# Nanobody variants against a UPF0033 domain-containing protein

The target was a UPF0033 domain-containing protein from Nitrososphaerota.

Target sequence: MSEPEKTLDVRGLYCPSPAMQTVVELSKMQVGQTLLVLADDPAAEDDISDLCRTRGHELVELKKNGTDLEFTIKKIK

Starting nanobody (VHH), numbered sequentially along the chain: QLQLVESGGGLVQAGGSMRLSCAASRNANILYVGWHRQAPGKQRELVAKILDGRPYYADSVKGRFTISRDNTKNTVYLQMNSLKVEDTAVYYCAAADLDVLELYWGQGTQVTVSS

Predicted starting complex, target first:
């Protein structure tokens, strides 16, 4: 597993901000790069996972520790 | 920037139905649209949202309210059925424009449910 090229920290933010920032950050990246997203809004689990599906990006890994969420996302397109 | 105008509110009897509309001032790249409400003395709360095409509902309104979007009219709707006195509030439309990364709010529309 490669190290993430970028980290986006959206802890302390609420829906829809974590998802919005994730989409925008991915739009700035090159295909094949990975993004680590740190969030702690419970809504972000579904929001960010769903946007990866609808936008065609790979959710490489989702780690959960209580309310803390870590998404590793690979930009596919 | 993006302006949101709510309409459709008013007075309705408990058990009745009402449809709210939220018109956007322009066609925009919208990730999020949602309805929030605020009753007197309470904090504003999420009622329903569409995030990237997927609808979500607060537990208090599941099965009674339906959010929908007509992209050809840049309009979001909230269909409210089986209304309760507890649904009385000012309802606000919210939308997030991906190009600006900002959340916009409408002015609000009053919904009053009488027994």
């Amino acid at each position: 597993m490669s190290e993430p090229e970028k980290t986006l920290d959206v802890r302390g933010l609420y829906c829809p901000s974590p998802a919005m920032q994730t989409v925008v950050e991915l739009s700035k990246m090159q295909v094949g790069q990975t993004l680590l997203v740190l969030a702690d809004d419970p809504a972000a689990e579904d929001d960010i996972s769903d946007l990866c599906r609808t936008r065609g990006h790979e959710l490489v890994e989702l780690k959960k520790n209580g309310t803390d969420l870590e998404f590793t996302i690979k930009k596919i397109k | 920037q993006l302006q949101l105008v709510e309409s459709g509110g008013g007075l309705v009897q408990a058990g009745g139905s009402m449809r709210l509309s939220c018109a956007a001032s322009r066609n925009a790249n919208i990730l999020y649209v949602g309805w929030h409400r605020q009753a007197p003395g309470k904090q504003r709360e999420l009622v329903a949202k569409i995030l990237d095409g997927r609808p979500y509902y607060a537990d208090s309104v599941k099965g009674r309210f339906t959010i929908s979007r007509d992209n050809t009219k840049n309009t979001v709707y909230l269909q409210m059925n089986s209304l309760k006195v507890e649904d009385t509030a000012v309802y606000y439309c919210a939308a997030a424009d991906l190009d600006v990364l900002e959340l916009y709010w409408g002015q609000g529309t009053q919904v009053t449910v009488s027994s």

All structures and binding outcomes described here were computed predictions, and none was measured experimentally.

## Lys49→Glu

Lys49, in the binder's CDR2, lay against target Cys15 and formed a salt bridge with target Asp47. Its replacement by glutamate was predicted to be strongly deleterious, and the starting design remained the parent sequence. The variant could not be placed reliably on the target, probably because an attraction to Asp47 had become a repulsion.

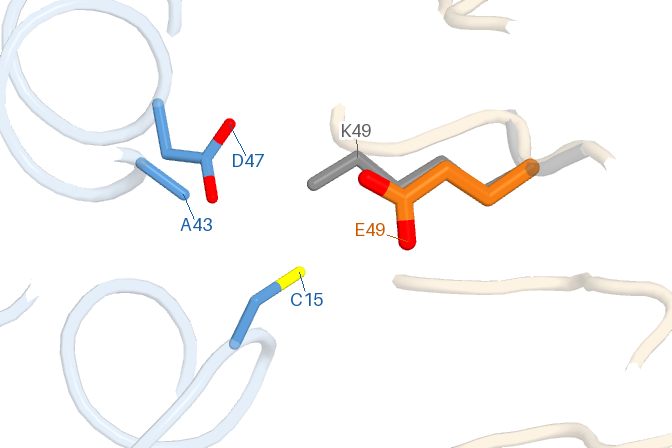
Lys49→Glu laid onto the parent's pose, with the old side chain gray, the new one orange and target Cys15, Ala43 and Asp47 blue. In every panel, a dashed line is a polar contact in that particular model; the text goes by what most predictions agree on, which may be fewer bonds.

## Arg54→Lys

Lysine replaced CDR2 Arg54, which rested on target Asp50 in a salt bridge but also sat near the like charge of target Arg53. The change was predicted to be neutral and was not kept. Lys54 preserved the salt bridge without approaching Arg53, suggesting that either cation served about equally well.

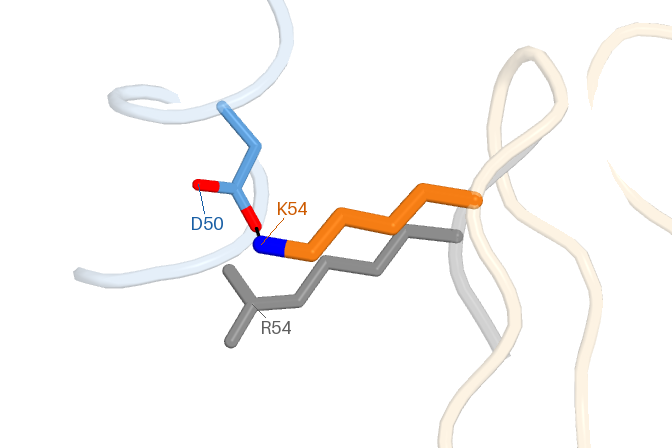
Arg54→Lys beside target Asp50.

## Ala96→Leu

Ala96 in CDR3, which touched target Met20, was enlarged to leucine. Computed binding went down, and alanine was retained. No dependable bound arrangement emerged, possibly because the branched side chain needed more room than the position offered.

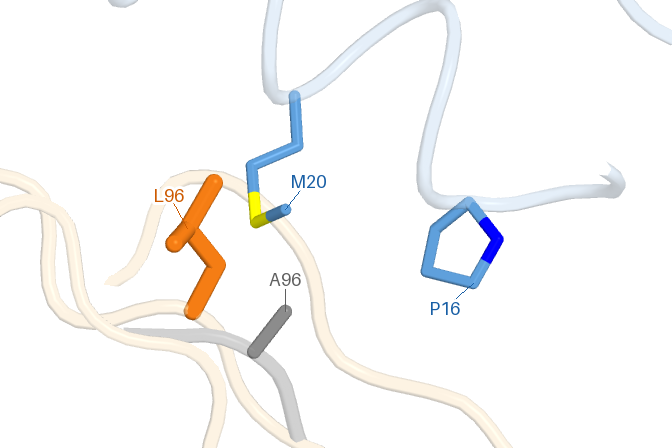
Ala96→Leu with target Pro16 and Met20.

## Leu101→Gln

Glutamine was substituted for CDR3 Leu101, which contacted Met20 and Val24 on a target helix. This was predicted to strengthen binding, and the variant became the parent sequence. Gln101 touched the same residues, so the contacts did not explain the gain. Its methylene groups may have covered the nonpolar surface while its amide better suited the surrounding solvent.

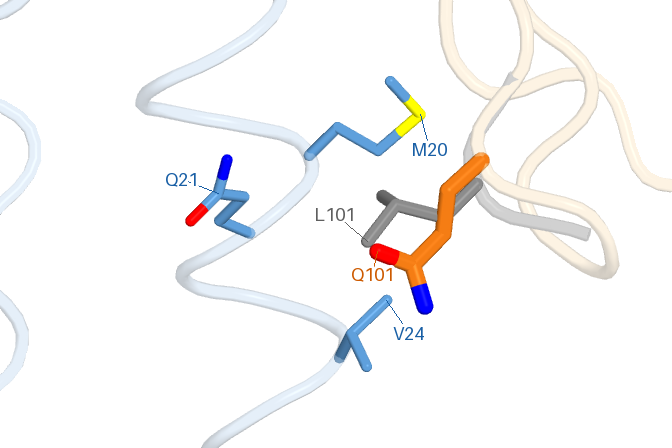
Leu101→Gln with target Met20, Gln21 and Val24.

## Leu31→Asp

In CDR1, Leu31 leaned against target Met20 and was changed to aspartate. Computed binding fell sharply, leaving the parent sequence as it was. The model found no reliable placement for this variant. A likely reason was the cost of stripping water from a carboxylate to set it against a hydrophobic surface.

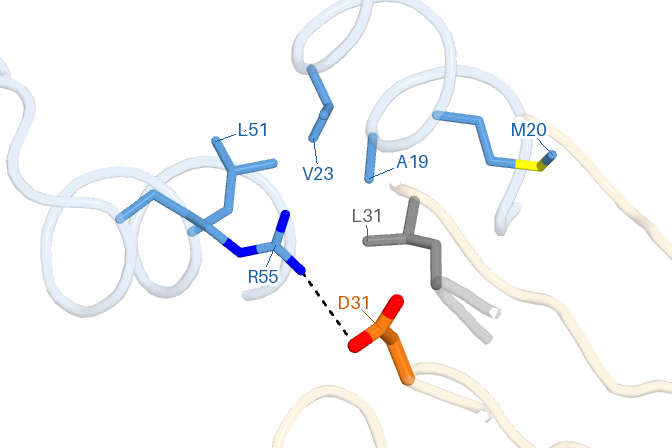
Leu31→Asp among target Ala19, Met20, Val23, Leu51 and Arg55.

## Tyr56→Arg

Tyr56 in CDR2, hydrogen-bonded to target Asp50, was replaced by arginine. The replacement was predicted to be highly beneficial and was carried forward with Gln101. Arg56 lay along target Asp46 and formed salt bridges with Asp46 and Asp50. These aspartates sat about a helical turn apart, a spacing that probably suited a long side chain ending in a broad, positive guanidinium group.

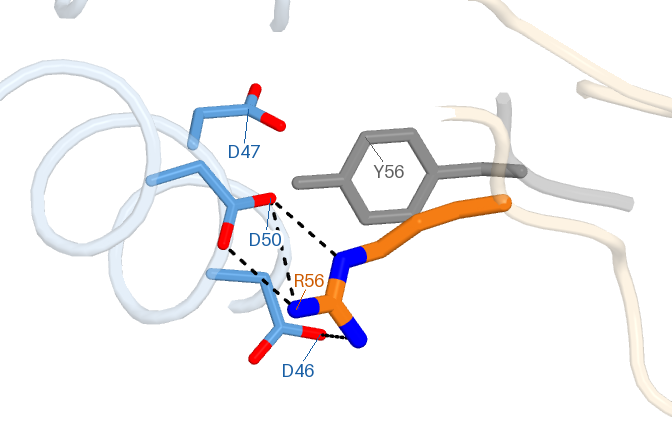
Tyr56→Arg with target Asp46, Asp47 and Asp50.

## Ala96→Lys

Binder Ala96, which now only grazed target Pro16 and Met20, was changed to lysine. This was predicted to be severely damaging and was not adopted. Lys96 reached Met20, but binder Leu51 lost target Ala19 and binder Gln101 lost target Val24. As with leucine, bulk probably disturbed the fit, here with the added cost of a charge in nonpolar surroundings.

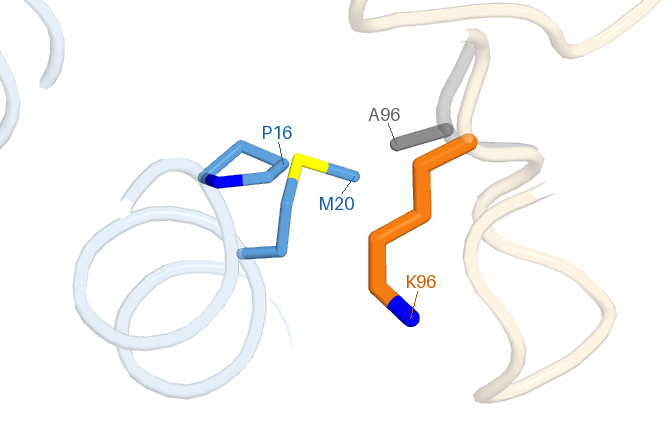
Ala96→Lys with target Pro16 and Met20.

## Asp52→Ser

Serine replaced CDR2 Asp52, which hydrogen-bonded to target Thr54 and lay against target Arg55 in a salt bridge. The change was predicted to weaken binding greatly, so aspartate stayed. Ser52 touched target Leu51 and made a backbone hydrogen bond with Thr54, while binder Arg54 no longer rested on target Asp50 and Thr54. The new contacts apparently could not compensate for the lost charge pair with Arg55.

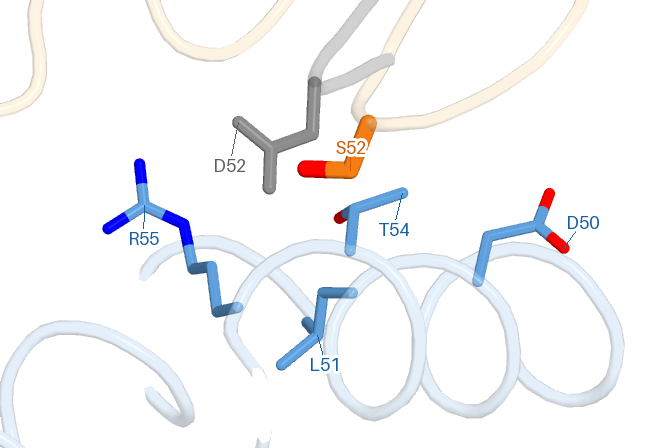
Asp52→Ser with target Asp50, Leu51, Thr54 and Arg55.

## Ile30→Leu

Ile30 in CDR1, which had no persistent contact with the target, was exchanged for leucine. Computed binding was essentially unchanged, and the parent sequence was retained. Leu30 likewise stayed off the target, which probably explained the tolerance, although binder Arg54 lost its contact with target Thr54.

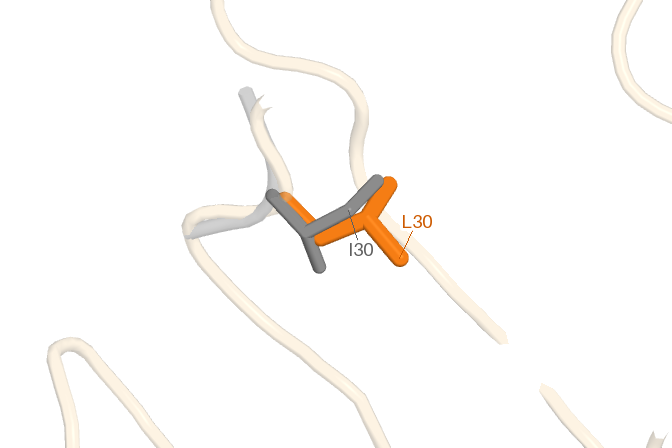
Ile30→Leu, with no target residue near enough to be drawn.

## Arg54→Val

Valine replaced binder Arg54, which at this stage touched target Asp50 and Thr54, paired its charge with Asp50 and remained near target Arg53. The replacement was predicted to be advantageous and entered the parent sequence. Val54 sat against Asp50, with neither the salt bridge nor the nearby like charge. Lysine had also avoided Arg53 without benefit, so that relief alone seemed insufficient. With binder Arg56 now engaging Asp50, a positive charge at 54 may have become redundant or unfavorable.

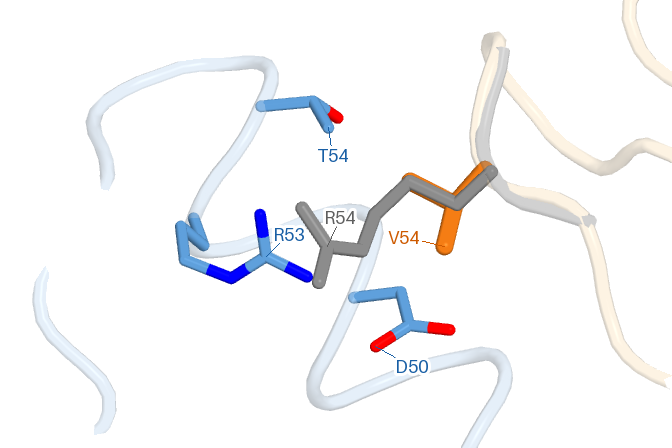
Arg54→Val with target Asp50, Arg53 and Thr54.

## Arg56→Pro

Binder Arg56, which bridged target Asp46 and Asp50 while lying near target Arg53, was changed to proline. Computed binding dropped steeply, and arginine was kept. Pro56 made no lasting contact, and binder Val54 left Asp50, although binder Asp52 settled against target Thr54. Losing the salt bridges was the likely cause, perhaps compounded by proline's constraint on the backbone.

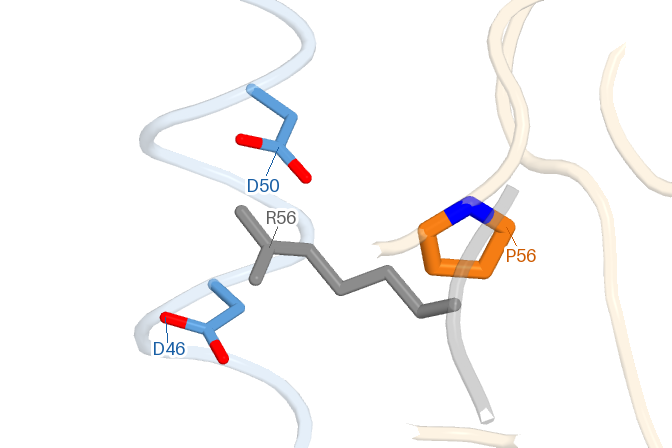
Arg56→Pro with target Asp46 and Asp50.

## Ala96→Gly

Glycine removed the methyl group of binder Ala96, which brushed target Pro16 and Met20. The change was predicted to be tolerated, with no gain, and was not carried forward. Gly96 only skimmed Met20, and binder Gln101 lost its contact with that residue. Together with the leucine and lysine variants, this suggested that position 96 mainly needed to stay small.

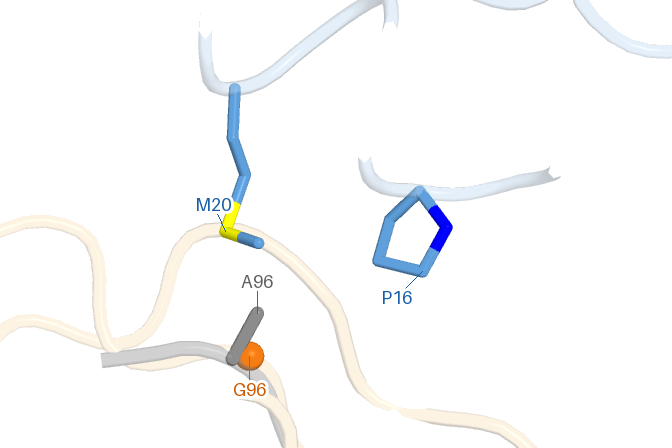
Ala96→Gly with target Pro16 and Met20.

## Leu51→Phe

The binder's Leu51, in CDR2, contacted target Ala19 and Asp47 and was replaced by phenylalanine. This was predicted to be strongly deleterious, and the variant was set aside. Phe51 kept those contacts and added target Pro16 and Leu51, so the contacts alone did not explain the result. The rigid ring may have crowded the space between the target's helices.

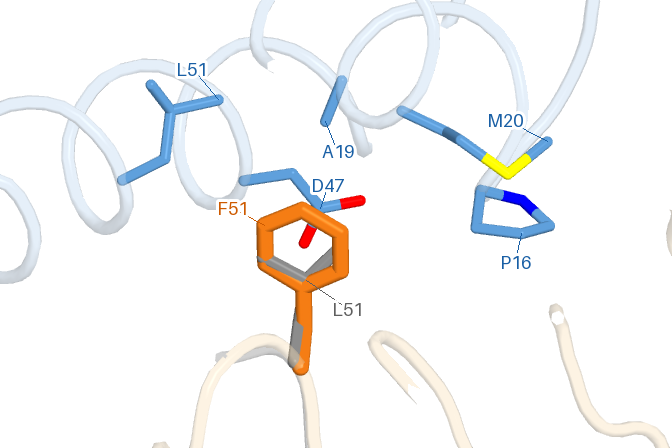
Binder Leu51→Phe with target Pro16, Ala19, Met20, Asp47 and Leu51.

## Tyr32→Ile

Isoleucine replaced CDR1 Tyr32, which covered the target loop residues Cys15 and Pro16. The replacement was predicted to weaken binding and was not kept. Ile32 reached only Pro16, binder Lys49 lost Cys15, and binder Val54 lost target Asp50. Binder Leu51 traded target Ala19 for target Asp50 and Leu51, while binder Leu31 took up Ala19. The aromatic ring thus appeared to help position its neighbors as well as span the loop.

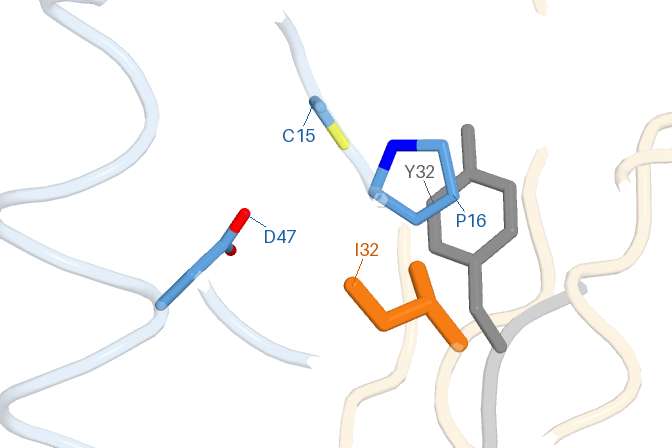
Tyr32→Ile with target Cys15, Pro16 and Asp47.

## Leu51→Thr

Binder Leu51, lying against target Ala19 and Asp47, was changed to the smaller, polar threonine. Computed binding went down, and leucine remained. Thr51 touched Asp47 and hydrogen-bonded to it, but no longer reached Ala19, which binder Leu31 contacted instead. Binder Arg56 was also no longer close to target Arg53. These changes apparently did not repay the loss of leucine's nonpolar reach.

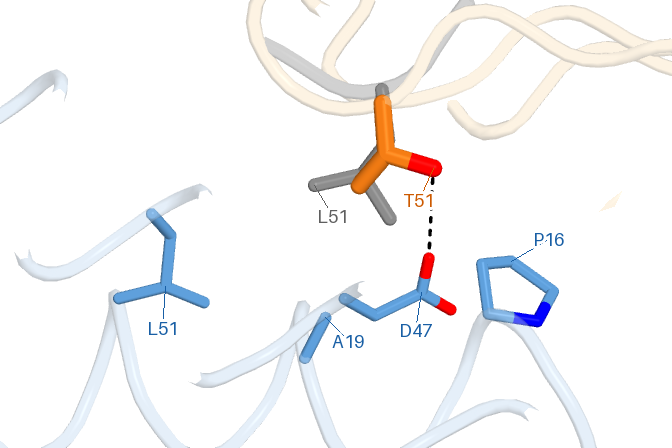
Binder Leu51→Thr with target Pro16, Ala19, Asp47 and Leu51.

## Tyr32→Thr

Threonine took the place of binder Tyr32 over target Cys15 and Pro16. The effect was predicted to be deleterious, so the parent sequence stood. Thr32 retained only Pro16. Target Ala19 again passed from binder Leu51 to Leu31, and binder Val54 lost target Asp50, while binder Leu51 and Asp52 gained close contact with target Leu51 and Thr54, respectively. The resemblance to the isoleucine variant pointed to the missing ring rather than to polarity.

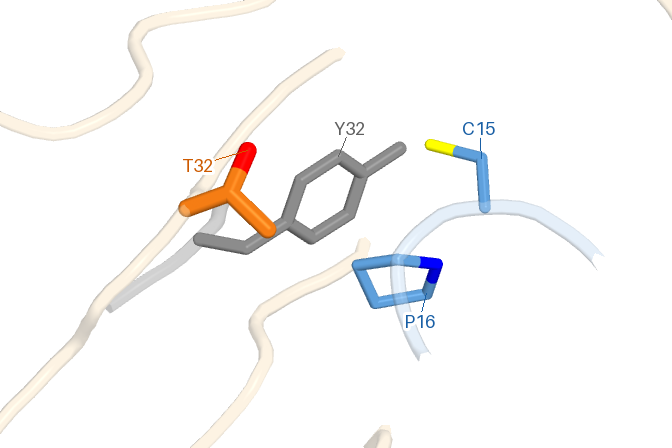
Tyr32→Thr with target Cys15 and Pro16.

## Asp52→Gly

Binder Asp52, with its hydrogen bond to target Thr54 and salt bridge to target Arg55, was reduced to glycine. A large fall in computed binding followed, and the replacement was dropped. Gly52 made only marginal contact with Thr54. As with serine, the absence of a carboxylate facing Arg55 was the most plausible cause.

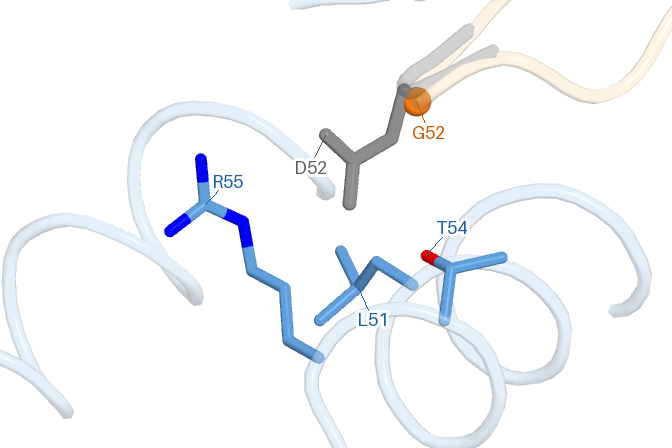
Asp52→Gly with target Leu51, Thr54 and Arg55.

## Leu51→Ile

Binder Leu51, in contact with target Ala19 and Asp47, was exchanged for its isomer isoleucine. This was predicted to be damaging and was not adopted. Ile51 kept Asp47 but lost Ala19. Like threonine, isoleucine branches next to the backbone, and the site seemed to favor leucine's more distant branching without the bulk of phenylalanine.

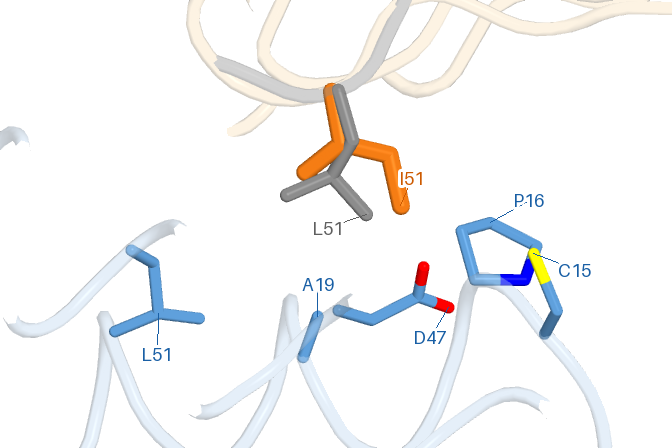
Binder Leu51→Ile with target Cys15, Pro16, Ala19, Asp47 and Leu51.

## Gln101→Pro

Proline replaced binder Gln101, which rested on target Met20 and Val24. The change was predicted to weaken binding, and glutamine was retained. Pro101 lost Val24 and scarcely reached Met20. It was probably too short to cover the surface that leucine and glutamine both spanned, and it may also have reshaped CDR3.

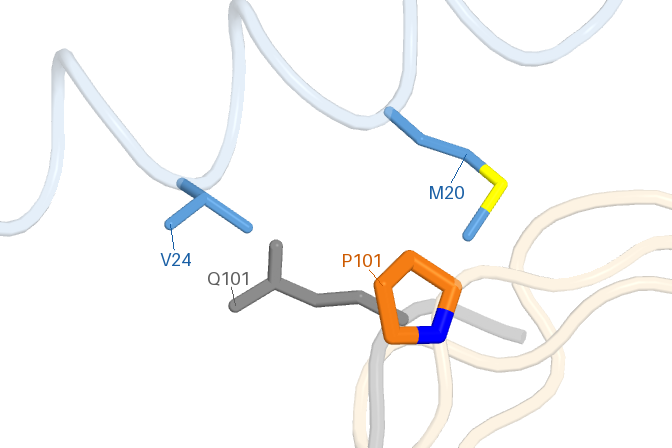
Gln101→Pro with target Met20 and Val24.

## Arg54→Val/Tyr56→Arg/Leu101→Gln

The best design overall carried Arg54→Val/Tyr56→Arg/Leu101→Gln. Its computed binding was far stronger than that of the starting nanobody, and its interface was modelled with confidence.

Final sequence: QLQLVESGGGLVQAGGSMRLSCAASRNANILYVGWHRQAPGKQRELVAKILDGVPRYADSVKGRFTISRDNTKNTVYLQMNSLKVEDTAVYYCAAADLDVQELYWGQGTQVTVSS

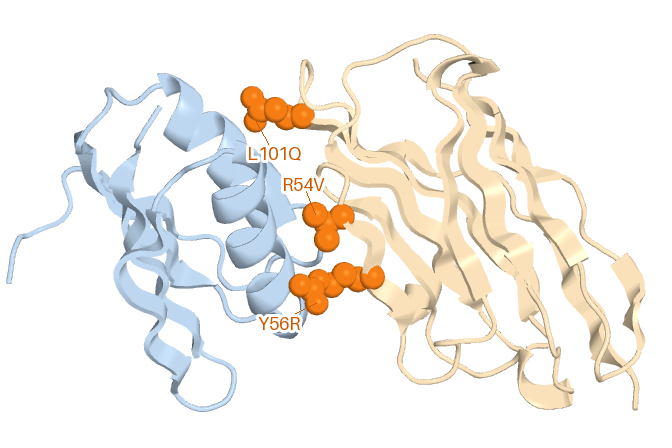
The whole final complex, with the target pale blue, the binder pale orange and the side chains of Val54, Arg56 and Gln101 as orange spheres.

## What the predictions favored

Along the target helix bearing Asp46 to Arg55, the predictions favored complementary charges from CDR2: Lys49 facing target Asp47, Arg56 spanning target Asp46 and Asp50, and Asp52 meeting target Thr54 and Arg55. Every replacement that removed or reversed one of these charges greatly lowered computed binding. With Arg56 present, binder position 54 was better served by a compact, uncharged valine than by another arginine.

On the nonpolar surface from target Cys15 to Val24, they favored matching shape. This meant the binder's aromatic Tyr32 over target Cys15 and Pro16, its Leu51 between target Ala19 and Asp47, its hydrophobic Leu31 on target Met20 and Val23, and its Gln101 across target Met20 and Val24. Binder Leu98 and Leu103 also contacted this surface but were not varied.

The predictions argued against a negative charge at binder position 31, bulky side chains at 96, a larger or β-branched residue at 51, loss of the ring at 32, and proline at 56 or 101.